Nanobody design against a bacterial ArsR-type protein

An aspartate at the end of an alanine-rich helix places a negative charge amid the small nonpolar side chains of this binding site. The target is a bacterial HTH arsR-type domain-containing protein, and the binder is a nanobody (VHH). All structures here are computed, and each verdict on binding is a prediction from the modeled interface, not a measurement.

Target sequence: MARAVKKAQADKPAKTPKPRAKAQSAQVPAAELDRLIHDRVRLGILSALAADANLSFSELKKVLKVTDGNLSVHARKLEDAGYVECRKRFEGRTPRTEYALTPKGRKALQQYVSHMEAIISHVKGG

Starting nanobody, numbered sequentially along the chain: EVQLLESGGGEVQPGGSLRLSCAASGFLVGRHRLSWYRQAPGKQREWVSTIRIAGRTYYAESVKGRFTISRDNAKNTLYLQMSSLRAEDTAVYYCARLVFSFSGEGGEEYLVWGQGTLVTVKP

Folding the sequences together gives this model.
């Protein structure tokens, strides 16, 4: 059931003191990006699962607009690395197999985004 | 900055129809789980409808068959088409975006809310 109600924090700006993280970021070479995440399809899978937790294979295919085979290969790579998992859930009484980020996958994606931000900051700052 | 701005509320007769809009800025409506909630005076805010990023829609039993959630990605706007309105549908309606925070261990889910728009169904 997708109507999980959560508390809202409409005005929480203070928690994102962004780019103070110093020039440390300017020293992260692109070669150190997580190679499993640094792929168009795999980054897409992880991003979709971060934006809307628990998506089925068919939903991921629709959102990413890729072939079944292409999605299957990349989803398996992420699953084998422990970044995503397949879970059986119920929508009402209907069973539904969904992919979800694991804690390891969330952390890896977070690190990847931080590395990418560092690279982008370097390019823009010159 | 993320912002959600509801509009389209007003007074309507029983059996009438209204379309609520939620204009989004700072993010793309097609890339996030979006929902409508409502709050009647003196009551807790309750879930009404959700649209998932893949387009699947869900409705509270009390509105099923009468309300339709949709989005227009080109206008970056979420909609709630309400029909066959009843007195018990009177409430402030809020759109909401589900957010996963990457802060802390394992991340957190929470909702970012709009300001709300009042719908009054006259007796």
């Amino acid at each position: 059931m997708a109507r999980a109600v959560k508390k809202a924090q409409a005005d929480k700006p203070a928690k994102t003191p962004k780019p103070r993280a110093k020039a440390q970021s300017a020293q992260v070479p692109a070669a150190e990006l997580d190679r499993l995440i640094h792929d168009r399809v795999r980054l897409g899978i992880l991003s979709a699962l971060a934006a809307d937790a628990n998506l089925s294979f068919s939903e991921l295919k629709k959102v990413l607009k890729v072939t079944d085979g292409n999605l299957s290969v990349h989803a398996r790579k992420l699953e084998d690395a422990g970044y995503v998992e397949c879970r059986k859930r119920f929508e009402g009484r209907t069973p539904r197999t969904e992919y979800a980020l694991t804690p390891k996958g969330r952390k890896a994606l977070q690190q990847y985004v931080s590395h990418m931000e560092a690279i982008i900051s370097h390019v823009k700052g010159g | 900055e993320v912002q959600l701005l509801e509009s389209g509320g007003g007074e309507v007769q029983p059996g009438g129809s209204l379309r609520l809009s939620c204009a989004a800025s700072g993010f793309l409506v097609g890339r996030h789980r979006l929902s409508w909630y409502r709050q009647a005076p003196g009551k807790q805010r309750e879930w009404v409808s959700t649209i998932r990023i893949a387009g699947r829609t869900y409705y509270a039993e009390s509105v099923k068959g009468r309300f339709t959630i949709s989005r227009d990605n080109a206008k970056n706007t979420l909609y709630l088409q309400m029909s066959s309105l009843r007195a018990e549908d009177t409430a402030v309606y809020y759109c909401a975006r589900l957010v996963f925070s990457f802060s802390g261990e394992g991340g957190e889910e929470y909702l970012v809310w709009g300001q709300g728009t009042l719908v009054t169904v006259k007796p």

That aspartate, target Asp52, initially forms salt bridges with binder Arg33 in CDR1 and Arg52 in CDR2. Binder Ile53 lies against it, while Phe100 and Phe102 in CDR3 rest on the target's helices. Each variant is made from and compared with the parent sequence, the best design so far, and its substitutions carry forward only if it ranks higher.

The first variant combines p.Arg52Asn and p.Ala54His in CDR2. Besides its salt bridge, binder Arg52 hydrogen-bonds to the backbone of target Asn54, and binder Ala54 touches target Glu59. In summary, the prediction is a large setback. No reliable pose emerges, so the cause is uncertain: asparagine may be too short to engage target Asp52, or histidine too bulky for the alanine's place.

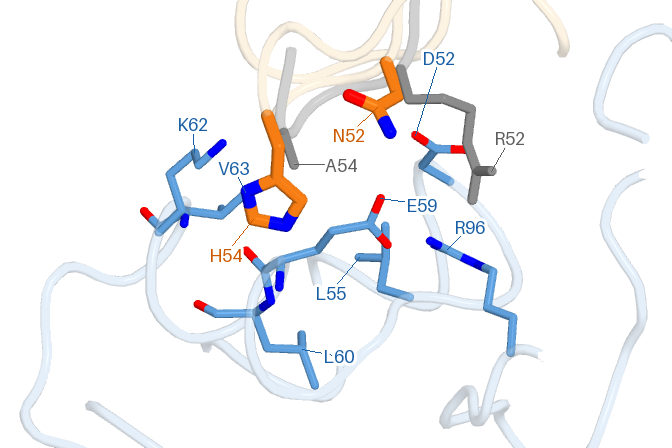
Substitutions p.Arg52Asn and p.Ala54His are laid onto the parent pose, with old side chains gray, new ones orange, and target residues including Asp52 and Glu59 blue. Here and below, any dashes link polar atoms that lie close in one sampled model; the description keeps to bonds found in a majority of the models.

The next variant pairs p.Arg52Glu with p.Glu109Asp. Binder Arg52 bridges to target Asp52, whereas binder Glu109 in CDR3 only grazes target Ala53. Once both are introduced, the nanobody is predicted to become a far weaker binder. It cannot be placed with confidence, plausibly because the new glutamate would face another carboxylate.

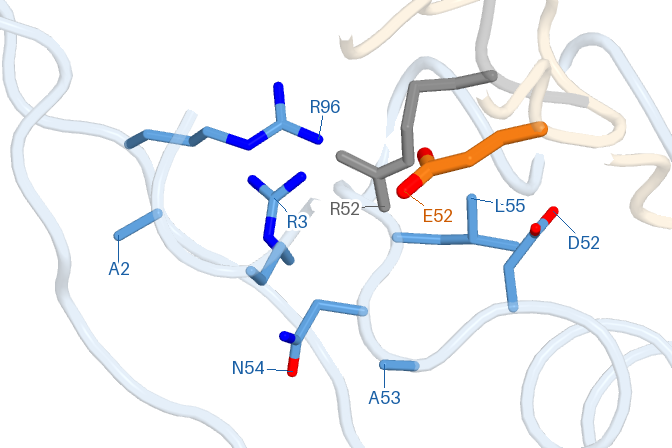
Substitution p.Arg52Glu is shown with target Asp52, Asn54 and Arg96.

In CDR3, p.Phe100Leu and p.Leu111Glu replace a ring lying against target Ala50 and Arg106 and a leucine that brushes target Gln9. Applied to the parent sequence, they are about binding-neutral in the model. The pose moves, leaving binder Leu100 on target Ala50 and Ala53 and binder Glu111 without a steady partner. Binder Phe102 loses its backbone hydrogen bond to target Gln110. An aromatic ring seems dispensable at binder position 100.

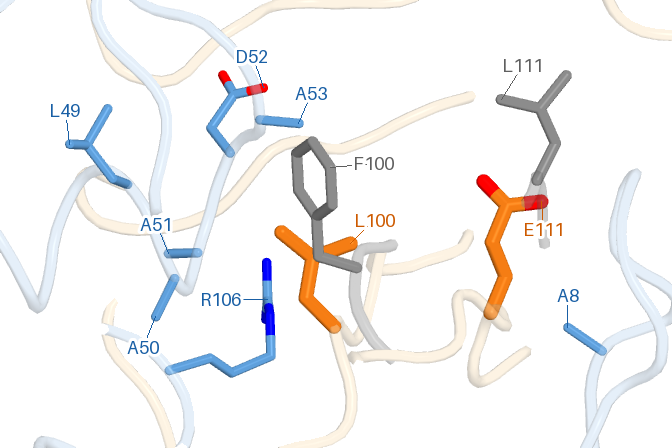
Substitutions p.Phe100Leu and p.Leu111Glu appear with target Ala50, Ala53 and Arg106.

Substitutions p.Phe100Met and p.Phe102Leu remove that same ring along with binder Phe102, which rests on target Leu109 and Gln110. The model reads this as a gain for binding, and the variant becomes the parent sequence. In a shifted pose, binder Met100 covers target Ala50 and Ala53, while binder Leu102 keeps the phenylalanine's packing partners without its backbone hydrogen bond. Aliphatic side chains may fit these helices more easily, though neither substitution is tested alone.

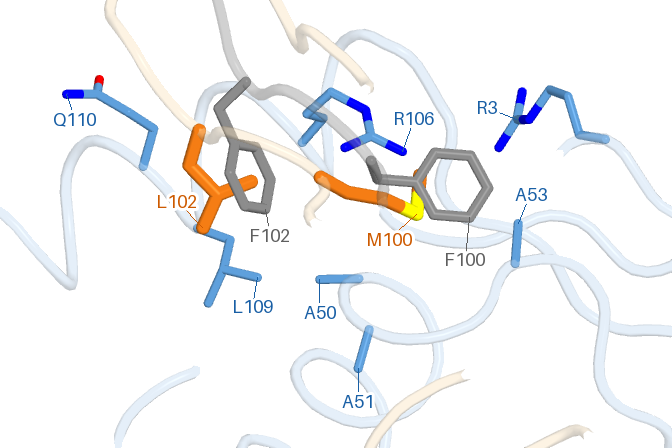
Substitutions p.Phe100Met and p.Phe102Leu are shown with target Ala50, Ala53, Leu109 and Gln110.

Another variant carries p.Arg52Ser and p.Gly107Tyr. Binder Arg52 now engages target Asp52 and the backbone of Ala53 and Asn54, while binder Gly107 skims target Arg106. When the pair is applied, binding is expected to weaken sharply. No dependable pose results. Serine probably cannot span the gap to the aspartate, and the tyrosine may also crowd CDR3.

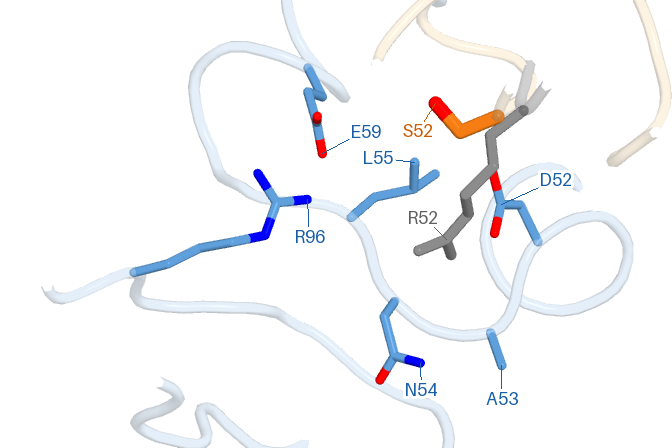
Substitution p.Arg52Ser appears with target Asp52, Ala53 and Asn54.

With p.Met100Ser and p.Glu109Asp, the residues replaced are the methionine on target Ala50 and Ala53 and a glutamate now salt-bridged to target Arg3. The computed effect is a probable impairment. The binder repositions, its Ser100 hydrogen-bonding to the backbone of target Ala50 and its Asp109 finding no lasting contact. A small polar group likely makes a poor cover for alanine methyls, although the lost salt bridge could also matter.

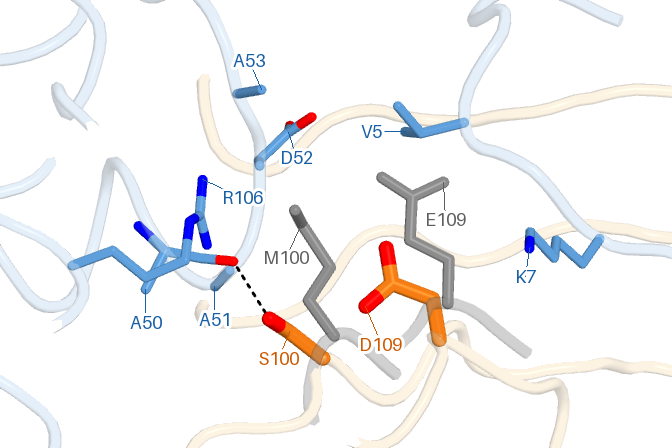
Substitutions p.Met100Ser and p.Glu109Asp are drawn with target Ala50, Ala53 and Arg106.

Next come p.Leu102Ser and p.Gly104Asn. Binder Leu102 sits against target Leu109 and Gln110, and binder Gly104 just reaches that glutamine. The predicted result, in short, is a setback. Binder Ser102 hydrogen-bonds to target Gln110, and binder Asn104 has no stable partner. As the pose changes, binder Tyr110 meets target Lys15, but binder Met100 leaves target Ala50. The cost may lie in this wider rearrangement of CDR3.

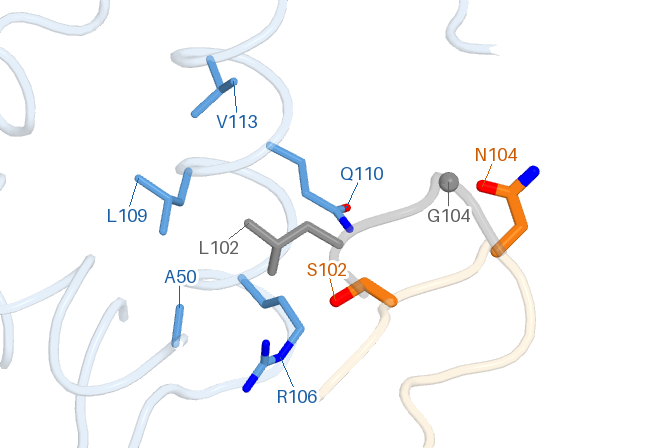
Substitutions p.Leu102Ser and p.Gly104Asn appear with target Leu109, Gln110 and Val113.

The following variant joins p.Tyr58Glu to p.Glu109Asp. By now binder Tyr58 hardly meets target Glu91, while binder Glu109 pairs with target Arg3. Once these are introduced, the design becomes a tighter binder in the model, and both are kept. In the altered pose, binder Asp109 bridges to target Arg106, and binder Glu58 has no steady contact. Binder Arg33 gains hydrogen bonds to the backbone of target Ala51 and Asp52, and binder Arg52 adds one to target Asn54. Since p.Glu109Asp also occurs in a losing variant, the benefit may come from the overall reseating.

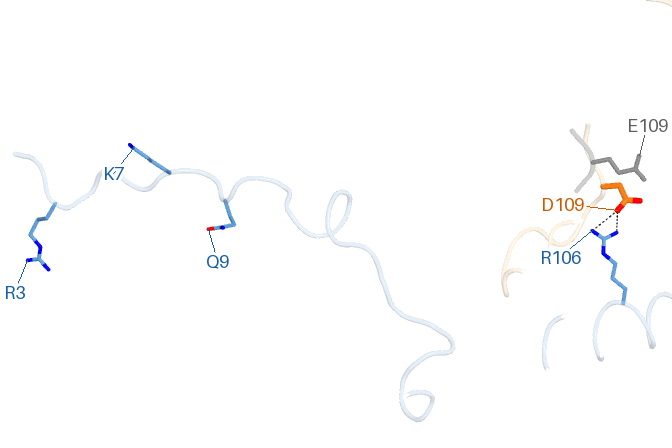
Substitution p.Glu109Asp is shown with target Arg3 and Arg106.

Substitutions p.Leu102His and p.Asp109Gln change the leucine on target Leu109 and Gln110 and the aspartate paired with target Arg106. Applied to the parent sequence, they are predicted to be roughly binding-neutral and are not retained. After a shift, binder His102 makes only glancing contacts, while binder Gln109 hydrogen-bonds to the backbone of target Ala50. Binder Gln109 and Leu98 both meet target Ala53, perhaps offsetting the lost salt bridge and packing.

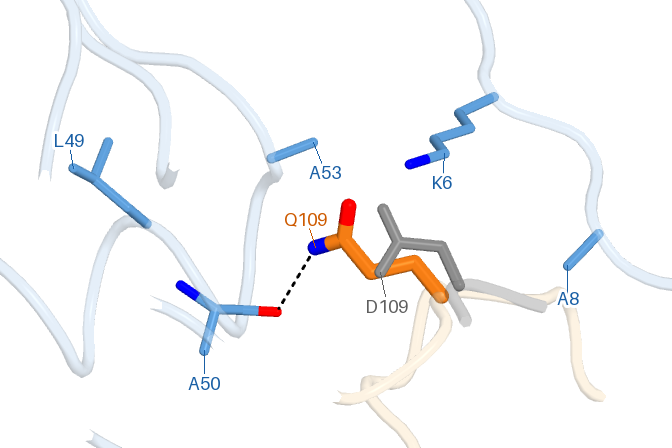
Substitution p.Asp109Gln appears with target Ala50 and Ala53, the old binder laid onto the new pose.

In CDR2, p.Arg52His and p.Thr57Ile replace the arginine bonded to target Asp52 and Asn54 and a threonine with no regular contact. As modeled, this is a gain for binding, and both carry forward. The pose adjusts, and binder His52 packs against and hydrogen-bonds to target Asp52, while binder Ile57 stays unengaged. Binder Arg33 loses its bond to that aspartate's backbone. A salt bridge from binder position 52 thus appears optional, with a well-placed polar ring able to serve.

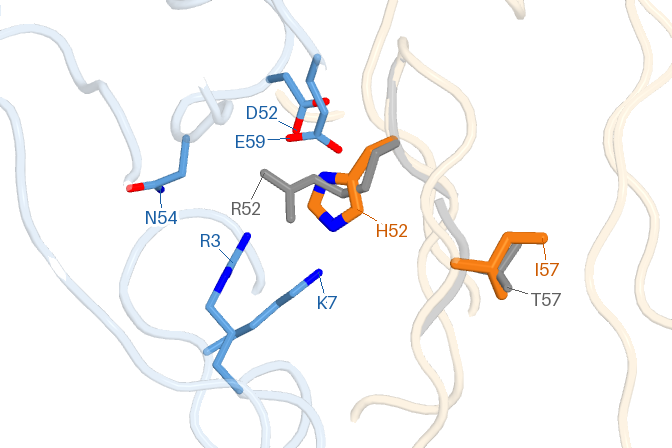
Substitutions p.Arg52His and p.Thr57Ile appear with target Asp52 and Asn54, the old binder laid onto the new pose.

The next pair is p.Ile53Asn and p.Asp109Ile. Binder Ile53 nestles among target Ala48, Asp52, Leu55 and Val63, and binder Asp109 bridges to target Arg106. When they are applied, predicted binding weakens greatly. In a changed pose, binder Asn53 hydrogen-bonds to the backbone of target Ala48 but no longer reaches Val63, and binder Ile109 merely leans on target Arg106. A polar amide in a largely nonpolar patch is a likely cost, possibly compounded by the missing charge pair.

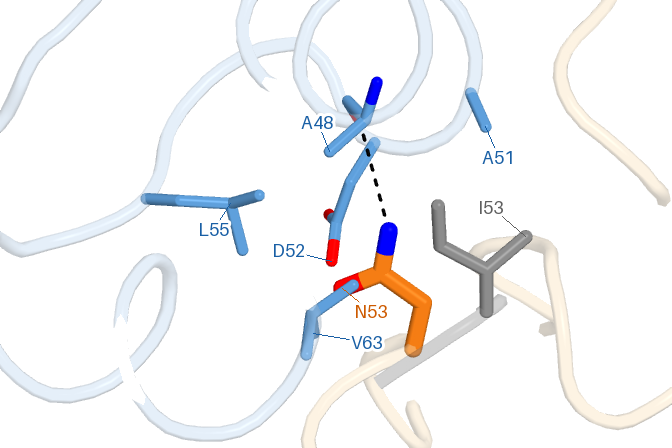
Substitution p.Ile53Asn is drawn with target Ala48, Asp52, Leu55 and Val63.

Substitutions p.Asp109Tyr and p.Tyr110Ile alter binder neighbors that contact target Arg106 and Pro17, respectively. The computed effect is a probable improvement, giving a new parent sequence. Binder Tyr109 spreads across target Val5, Ala50, Ala53 and Arg106 and hydrogen-bonds to the backbone of Leu49, while binder Ile110 makes only faint contact. The pose shifts, adding hydrogen bonds from binder Arg56, Met100 and Gly104 to target Asn54, Ala50 and Gln110, respectively. A broad ring with a polar tip plausibly suits small side chains and exposed backbone, though its contribution is not isolated.

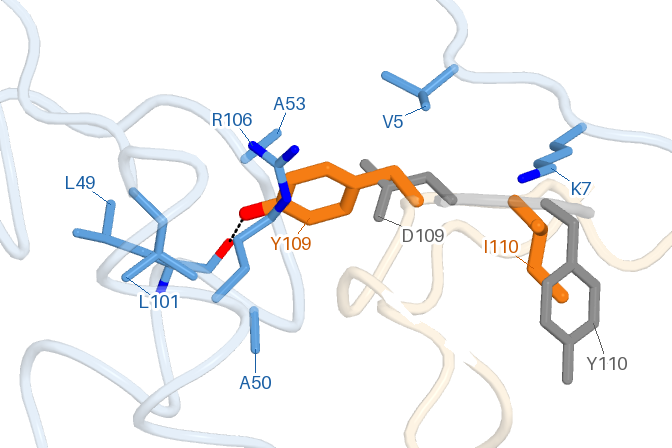
Substitutions p.Asp109Tyr and p.Tyr110Ile are shown with target Val5, Leu49, Ala50, Ala53 and Arg106.

Another variant makes p.His52Lys and p.Tyr109Asp, replacing the histidine on target Asp52 and the tyrosine over the alanine patch. In summary, the model predicts a setback. Binder Lys52 and Asp109 form salt bridges with target Asp52 and Arg106, respectively, but binder Arg56 and Ser103 lose hydrogen bonds. The added charge pairs apparently do not repay these losses and the tyrosine's packing.

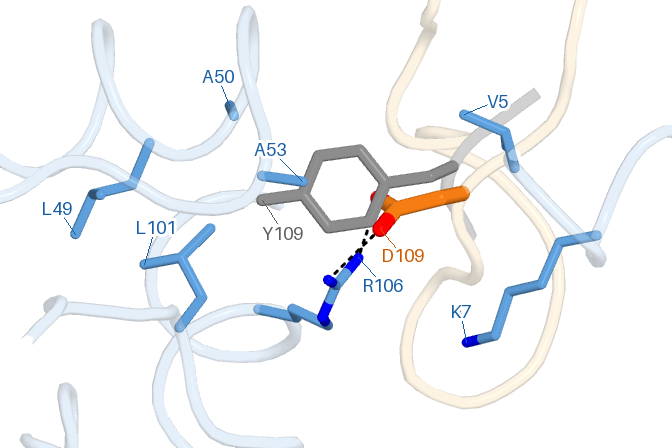
Substitution p.Tyr109Asp appears with target Val5, Ala50, Ala53 and Arg106.

Substitutions p.Ile53Leu and p.Ala54His sit side by side in CDR2. Binder Ile53 occupies the patch around target Leu55 and Val63, while binder Ala54 touches target Glu59 and bonds through its backbone to target Lys62. Once they are introduced, the nanobody is expected to be a much weaker binder. No trustworthy pose is available to explain this. Both variants containing p.Ala54His fare badly, which suggests crowding, but leucine's different branching may also contribute.

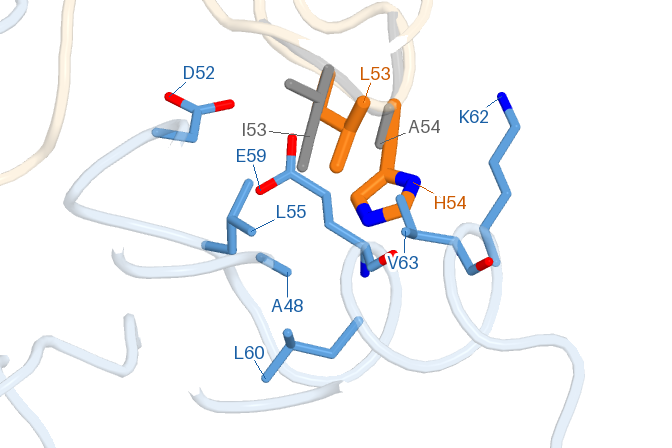
Substitutions p.Ile53Leu and p.Ala54His are laid onto the parent pose beside target Leu55, Glu59, Lys62 and Val63.

In CDR1, p.Arg31Tyr and p.Arg33Tyr exchange arginines for rings. Binder Arg31 brushes target Ala51, while binder Arg33 shares a backbone hydrogen bond with that alanine and bridges to target Asp52. Applied to the parent sequence, the pair disfavors binding in the model. Binder Tyr31 remains peripheral, Tyr33 keeps only packing against target Asp52, and binder Met100 and Ser103 lose backbone hydrogen bonds. Removing the aspartate's charged partner is the likeliest cause.

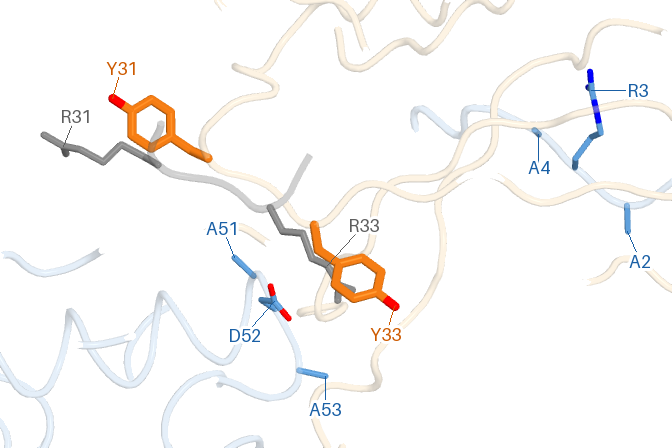
Substitutions p.Arg31Tyr and p.Arg33Tyr are shown with target Ala51 and Asp52.

The best design overall carries p.Arg52His, p.Thr57Ile, p.Tyr58Glu, p.Phe100Met, p.Phe102Leu, p.Glu109Tyr and p.Tyr110Ile. It is predicted to bind far better than the starting nanobody, with a confidently modeled interface.

Final sequence: EVQLLESGGGEVQPGGSLRLSCAASGFLVGRHRLSWYRQAPGKQREWVSTIHIAGRIEYAESVKGRFTISRDNAKNTLYLQMSSLRAEDTAVYYCARLVMSLSGEGGEYILVWGQGTLVTVKP

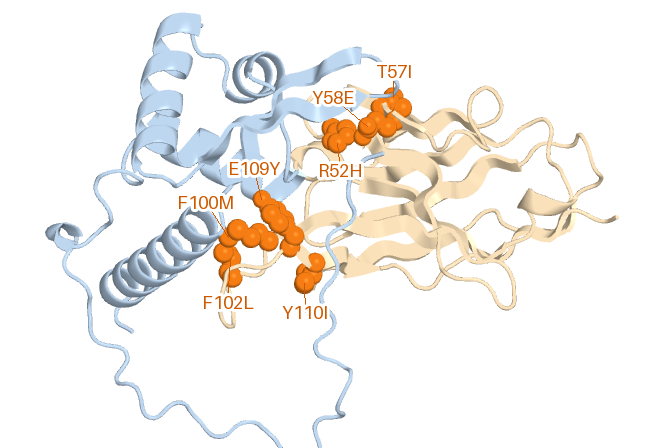
The whole final complex shows the target in pale blue, the binder in pale orange, and side chains that differ from the start as orange spheres.

The predictions favor a binder that surrounds target Asp52, with arginine at binder position 33 for a salt bridge and histidine at 52 for packing and hydrogen bonding. Beside these, they favor isoleucine at 53 against target Ala48, Leu55 and Val63, and a small residue at binder position 54. In CDR3, they favor a nonpolar side chain such as methionine at 100 and tyrosine at 109, together covering the surface around target Ala50, Ala53 and Arg106. Leucine suits binder position 102, where the loop's backbone hydrogen-bonds to target Gln110.

Because the substitutions come in pairs, individual preferences remain inferences. With that caution, the predictions argue against short or acidic side chains at binder position 52, a polar residue at 53, bulk at 54, serine at 100 or 102, and loss of the charge at 33. They also discourage trading broad packing for extra salt bridges.